The nanobody covers a surface of helix, strand and loop on a RelE/ParE family toxin from Sphingomonas, where exposed hydrophobic side chains lie among arginines and aspartates. All binding effects and structures described here come from computation, and none has been measured.

Target sequence: MALIWTEGAIADLEHIRRYLGAIGRGAETRLAWAAIDTARRLDAYADHPAGCHDVALLRPFVLRVHGAGPTGFVLSVRQRGGAIR

Starting nanobody: DVQLVESGGGLVQPGGSLRLSCAASGRTVGFYSMGWFRQAPGKAREFVVAIEPLASPPDAVSLEGRFTISRDNAKNTVYLQINSLRPEDTAVYYCASTDDYEGDLLREPDVWDYWGQGTLVTVSS

Modelled complex:
């Protein structure tokens, strides 16, 4: 699966990175590694469903991914369990 | 709602093998960390083995080698294969799931948000 990060997902990731950096304790570094490792695994994973699904990242954050044939779009980085309309 | 339902526990003889199942609903088992814990009578809950999201191949083996977690994505189910059973393996076994992907953090019970009700394994002495 070829993986494309949307501008929205990159913005989400940067926003969360800055938030975690203000808290300290290395959480922003753990987010960076989680994103890199998860992206690498998504690229190699063979059993992707079409359409939207969430993938574990770094608790409590998940990636929202849209599968479109041979291409996957990372749409957002979101907190699982938040209200969505 | 995420639900995890374990099955397959029972009475077994030492040296035998047993496979436990964990049927999941409310999330795809391949996209999240899945794990097995156990709790013997009078003991603290103990990490057994886990598998990270998107693992390929879809299995992992415990450090001691007797426990194997595996995934069946078509059935949205994870399994625990227990080999060379010993009386000290007698415990309630719990399936769990978390949004965290990091291997070392997965040993900590506090990282896991969803738990099954458990299935009892008794190894005769």
């Amino acid at each position: 699966m070829a993986l494309i990060w949307t501008e929205g997902a990159i913005a989400d990731l940067e926003h969360i990175r800055r938030y975690l950096g203000a808290i300290g304790r290395g959480a922003e570094t753990r987010l960076a590694w989680a994103a890199i490792d998860t992206a690498r695994r998504l690229d190699a994973y063979a059993d992707h469903p079409a359409g939207c699904h969430d993938v574990a990242l770094l608790r409590p954050f998940v990636l929202r991914v849209h599968g479109a044939g041979p291409t996957g779009f990372v749409l957002s980085v979101r907190q699982r369990g938040g209200a969505i309309r | 709602d995420v639900q995890l339902v374990e099955s397959g526990g029972g009475l077994v003889q030492p040296g035998g093998s047993l496979r436990l199942s964990c049927a999941a609903s409310g999330r795809t088992v391949g996209f999240y960390s899945m794990g097995w814990f156990r709790q013997a009578p009078g003991k603290a809950r103990e990490f057994v083995v886990a598998i990270e999201p998107l693992a390929s191949p879809p299995d992992a083996v415990s450090l001691e080698g007797r426990f194997t977690i595996s995934r069946d994505n078509a059935k949205n189910t994870v399994y625990l294969q227990i080999n060379s059973l010993r009386p000290e393996d007698t415990a309630v076994y719990y399936c769990a799931s978390t949004d965290d992907y990091e291997g070392d953090l997965l040993r900590e019970p506090d990282v896991w948000d969803y738990w099954g009700q458990g299935t009892l394994v008794t190894v005769s002495s």

Numbering runs sequentially along each chain, without an antibody scheme. Mutations are always in the nanobody, and each mutant is compared with the parent, the best design so far.

Mutating leucine 54 to phenylalanine in CDR2 sends computed binding sharply down. Leu54 nestles against the target's Arg41, Leu42, Tyr45 and Val55, while the mutant has no reliable docked structure. The rigid ring probably fits this hydrophobic patch less well than a branched chain.

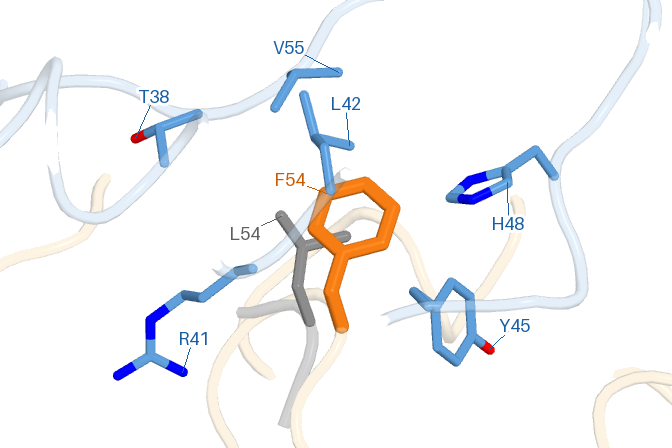
Leucine 54 (old side chain, gray) to phenylalanine (new, orange), with target Arg41, Leu42, Tyr45 and Val55 in blue. In every panel, a dashed line is a polar contact in that particular model; the text counts only contacts that most of the models share.

Changing aspartate 99 to phenylalanine in CDR3 has a strongly negative predicted effect. Asp99 makes a backbone hydrogen bond with target Leu57, lies against Arg59 and Val62, and forms a salt bridge with Arg80. Phenylalanine cannot supply that charge, which may be why the complex becomes uncertain.

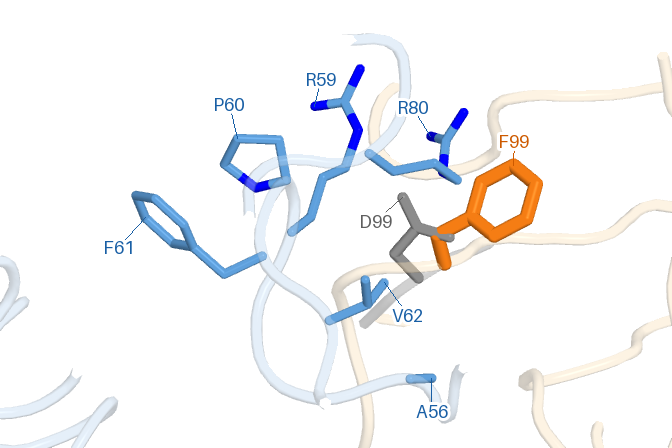
Aspartate 99 to phenylalanine, with target Arg59, Val62 and Arg80.

Phenylalanine 31 to leucine, aspartate 113 to asparagine and tyrosine 114 to arginine together give a far poorer predicted binder, with no dependable placement. In CDR1, Phe31 rests on target Tyr45, Pro49, His53 and Val55. In CDR3, Asp113 pairs with target Arg59 and Arg80, and Tyr114 hydrogen-bonds to Arg80. Losing the ring or shifting charge beside the arginines could each contribute.

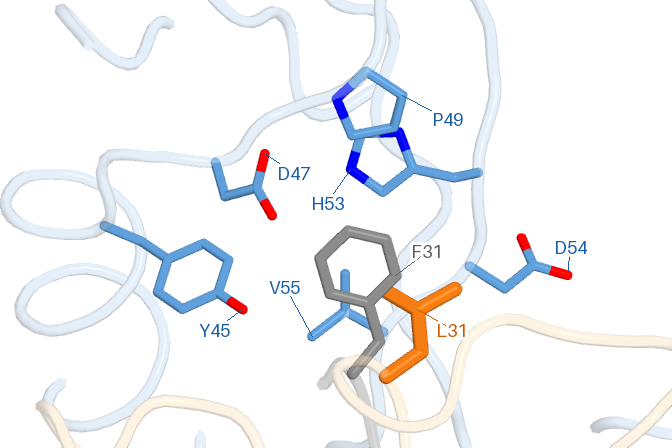
Phenylalanine 31 to leucine, with target Tyr45, Pro49, His53 and Val55.

With leucine 54 to histidine and aspartate 99 to tryptophan, the design is far inferior by the score. Its docking is unresolved, plausibly because a polar ring enters the hydrophobic patch while target Arg80 loses an acidic partner.

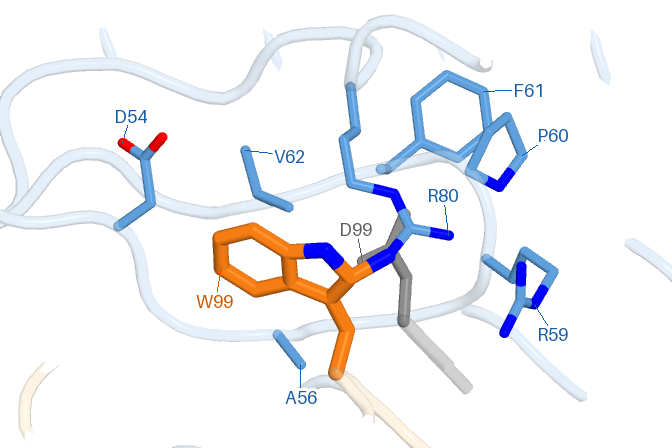
Aspartate 99 to tryptophan, with target Arg59, Val62 and Arg80.

Leucine 54 to valine plus tyrosine 101 to isoleucine lowers computed binding steeply. From CDR3, Tyr101 lies along the target helix, hydrogen-bonding to Asp37 and the backbone of Trp33 and Ala34. Isoleucine has no hydroxyl and valine has less reach than leucine, but no trustworthy structure shows which matters.

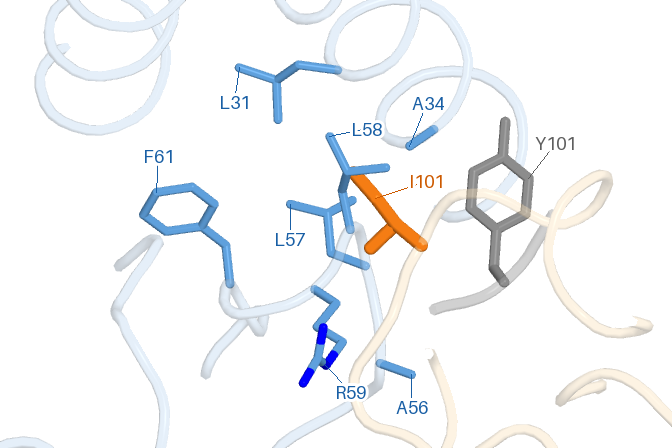
Tyrosine 101 to isoleucine, with target Ala34, Leu57 and Leu58.

The CDR3 mutant combining aspartate 99 to glycine, aspartate 100 to glycine and aspartate 110 to threonine is a much poorer predicted binder. Asp100 leans on target Arg59, which Asp110 only grazes. Removing acids near the arginines, Asp99 among them, and loosening the loop with glycines may explain its uncertain position.

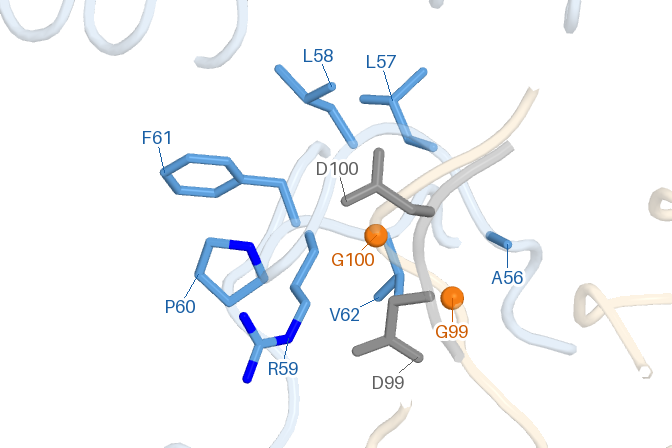
Aspartates 99 and 100 to glycine, with target Leu57, Arg59 and Val62.

For glutamate 52 to alanine with glutamate 102 to aspartate, the predicted effect is negative. In CDR2, Glu52 forms a salt bridge with target Arg41, which alanine hardly reaches. Position 102 in CDR3 loses only a marginal contact with target Arg30, so the salt bridge is the likelier cost.

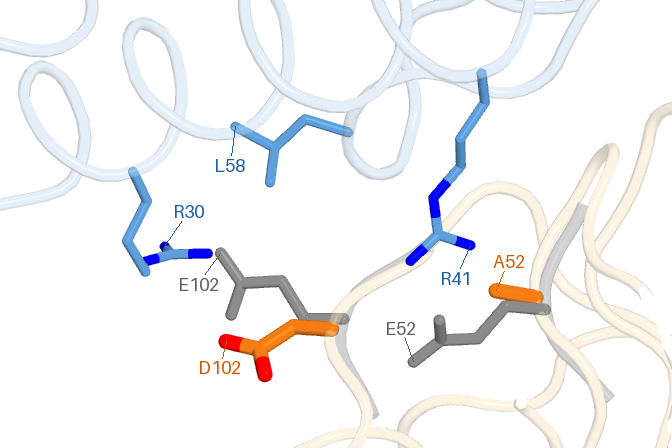
Glutamate 52 to alanine and glutamate 102 to aspartate, with target Arg30 and Arg41.

Computed binding falls a long way with arginine 27 to tyrosine, glycine 30 to serine and tyrosine 101 to aspartate. The CDR1 mutations remove a positive charge near target Arg80 and alter a faint contact with Tyr45. No convincing complex emerges, perhaps because Asp101 replaces a hydrogen-bonding ring with a charge that repels target Asp37.

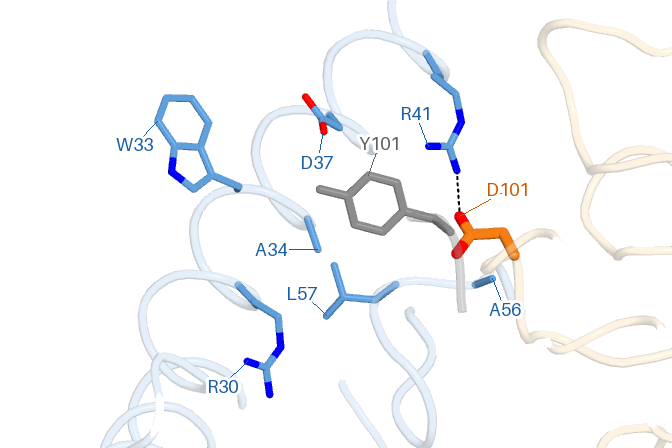
Tyrosine 101 to aspartate, with target Trp33, Ala34 and Asp37.

Tyrosine 32 to arginine, aspartate 100 to valine and aspartate 113 to tryptophan make a mutant far inferior by the score. Tyr32 in CDR1 covers target Asp54 and Ala56, and both aspartates contact target Arg59. The mutant's placement is doubtful, and losing the Asp113 salt bridges is one possible cause.

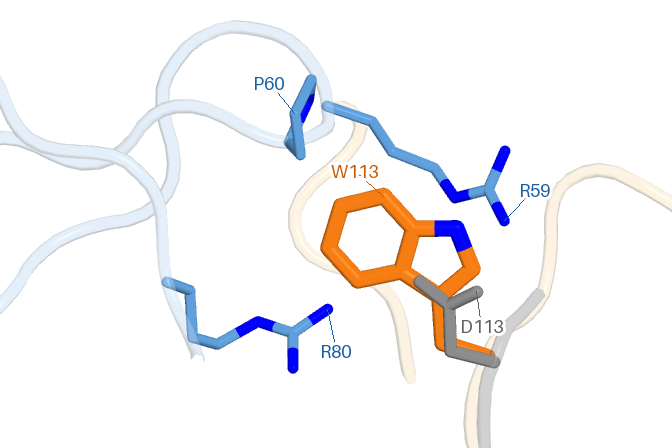
Aspartate 113 to tryptophan, with target Arg59, Pro60 and Arg80.

Pairing phenylalanine 31 to histidine with glutamate 102 to glutamine has a large negative predicted effect, leaving the binding mode unclear. Glu102 contributes little contact, so suspicion falls on the smaller, more polar ring beside target Pro49 and Val55.

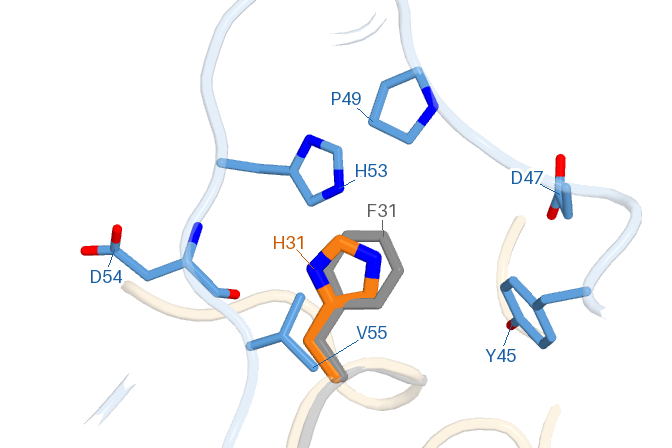
Phenylalanine 31 to histidine, with target Tyr45, Pro49, His53 and Val55.

With valine 111 to aspartate in CDR3, computed binding goes up, and this mutant becomes the parent. Both residues hydrogen-bond to target Arg59 through their backbone. Nanobody Asp110 now does likewise, and Tyr101 gains contact with target Leu57. The loop may simply sit better, since no new salt bridge appears.

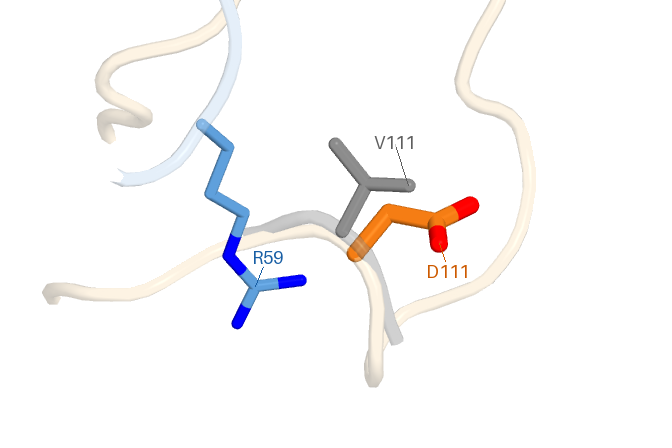
Valine 111 to aspartate, with target Arg59.

Leucine 54 to methionine, aspartate 99 to asparagine and aspartate 110 to asparagine yield a far poorer predicted binder that lacks a credible docking. Asparagine keeps roughly the shape of Asp99 but cannot form its salt bridge to target Arg80. That suggests charge matters, although the other mutations may share the cost.

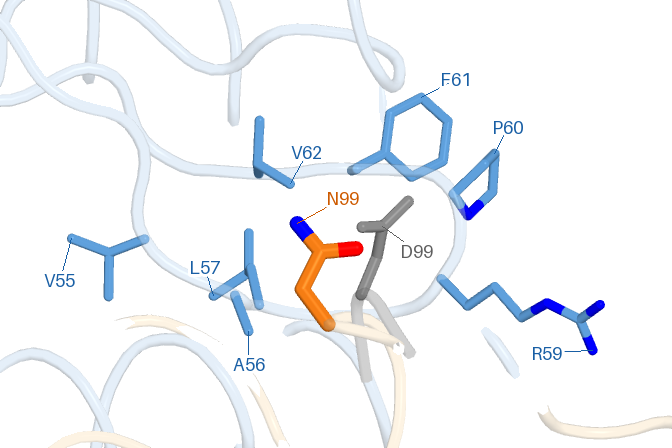
Aspartate 99 to asparagine, with target Leu57, Arg59 and Val62.

Aspartate 111 to arginine with tyrosine 114 to tryptophan is superior by the score, and both pass into the new parent. Arg111 keeps the backbone bond and lies against target Arg59 despite their like charges. Trp114 makes no consistent contact where Tyr114 touched target Arg80, and nanobody Asp110 loses its bond to Arg59. These contacts do not explain the gain.

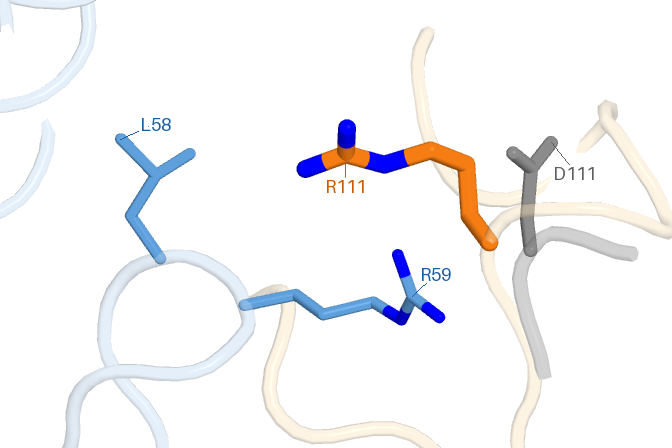
Aspartate 111 to arginine, with target Leu58 and Arg59.

The predicted effect of glycine 30 to leucine, phenylalanine 31 to tyrosine and arginine 111 to aspartate is positive, making this mutant the parent. Leu30 reaches target Tyr45, which glycine did not steadily touch. Tyr31 keeps Pro49, His53 and Val55, trades Tyr45 for Leu42, and hydrogen-bonds to target His48. Nanobody Thr28 gains a bond to target His53, and Asp110 regains its bond to Arg59. Fuller CDR1 packing and relief of charge repulsion could both help, but their shares cannot be separated.

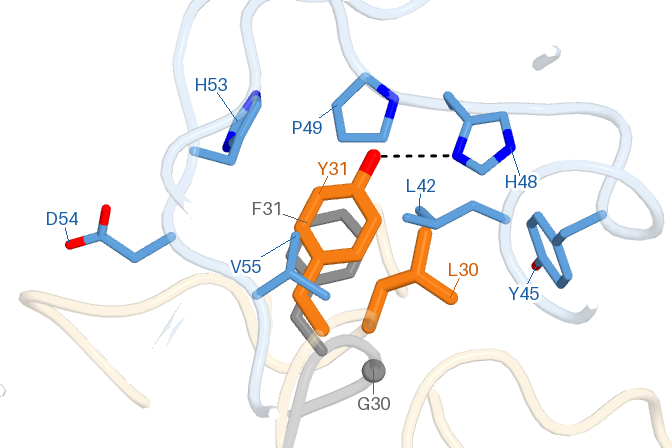
Glycine 30 to leucine and phenylalanine 31 to tyrosine, with target Leu42, Tyr45, His48 and His53.

Changing leucine 30 to tyrosine drives computed binding far down. Tyr30 still meets target Tyr45, but the larger ring seems to displace its neighbors. Although nanobody Tyr32 gains a hydrogen bond, Thr28, Tyr31 and Leu54 lose contact with target His53, Leu42 and Tyr45, respectively.

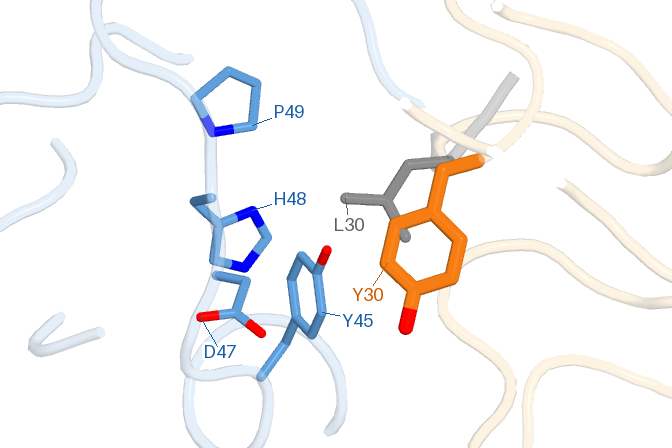
Leucine 30 to tyrosine, with target Tyr45, His48 and Pro49.

Tyrosine 31 to proline together with aspartate 99 to glutamate is far inferior by the score, and no firm pose results. Proline lacks both the aromatic ring and a backbone NH, which could disrupt pairing with target Ala56. Glutamate keeps its charge but may be too long beside target Arg80.

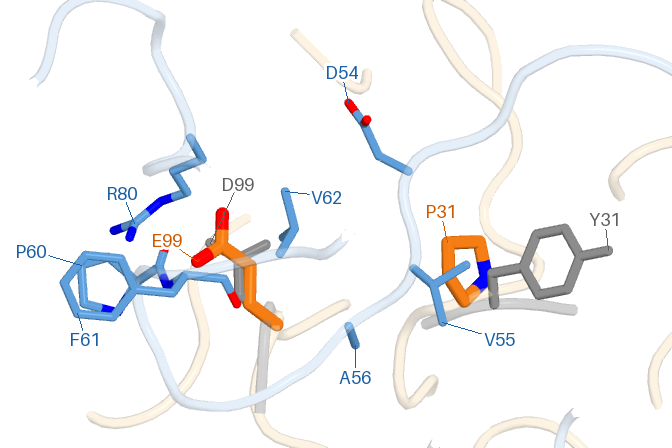
Tyrosine 31 to proline and aspartate 99 to glutamate, with target Val55, Ala56 and Arg80.

Mutating tyrosine 31 to arginine gives a much poorer predicted binder. The complex is no longer well defined, probably because a flexible, charged chain cannot replace a ring among target Leu42, Pro49, His53 and Val55.

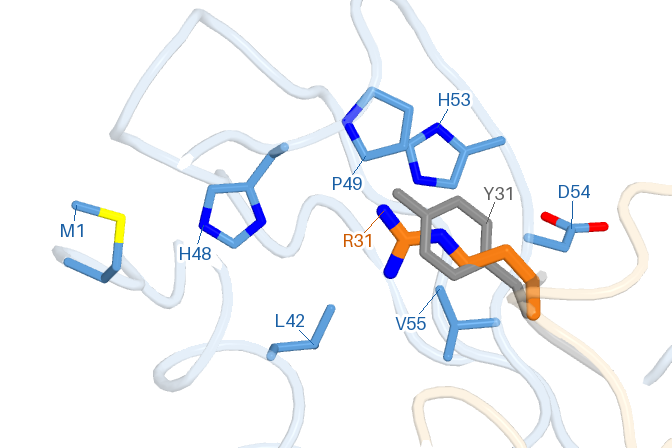
Tyrosine 31 to arginine, with target Leu42, Pro49, His53 and Val55.

Glutamate 52 to leucine with aspartate 110 to leucine has a strongly negative predicted effect. The leucines only brush target Arg41 and Arg59, giving up a salt bridge and a backbone bond. Nanobody Asp99 also loses its bond to target Leu57, and Tyr101 its bonds to Asp37 and Arg41, suggesting that CDR3 shifts.

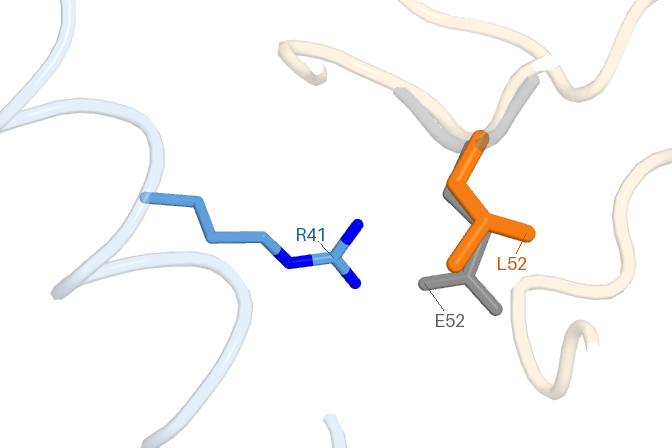
Glutamate 52 to leucine, with target Arg41.

The best design carries glycine 30 to leucine, phenylalanine 31 to tyrosine, valine 111 to aspartate and tyrosine 114 to tryptophan. It is a far better predicted binder than the start, with a confidently modelled interface in which Trp114 rests on target Arg80.

Final nanobody: DVQLVESGGGLVQPGGSLRLSCAASGRTVLYYSMGWFRQAPGKAREFVVAIEPLASPPDAVSLEGRFTISRDNAKNTVYLQINSLRPEDTAVYYCASTDDYEGDLLREPDDWDWWGQGTLVTVSS

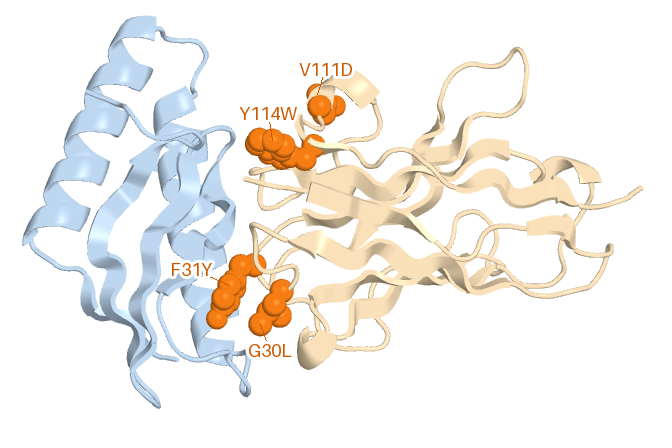
The final complex, with the target pale blue, the nanobody pale orange and side chains that differ from the start as orange spheres.

The predictions favor a close hydrophobic fit around target Leu42, Tyr45, Pro49 and Val55, supplied by leucines at nanobody positions 30 and 54 and tyrosine or phenylalanine at 31. They also favor acids facing the target's arginines: Glu52 for Arg41, Asp99 for Arg80, and Asp113 for Arg59 and Arg80. Nanobody Tyr101 offers a ring and hydrogen bonds to the helix around target Asp37, though it, Glu52 and Asp113 are only ever changed alongside other residues. Position 111 bonds through its backbone and tolerates either charge, with aspartate preferred to valine. The predictions argue against tyrosine at 30, arginine at 31, aromatic rings at 54 or 99, and removing the acids that form salt bridges.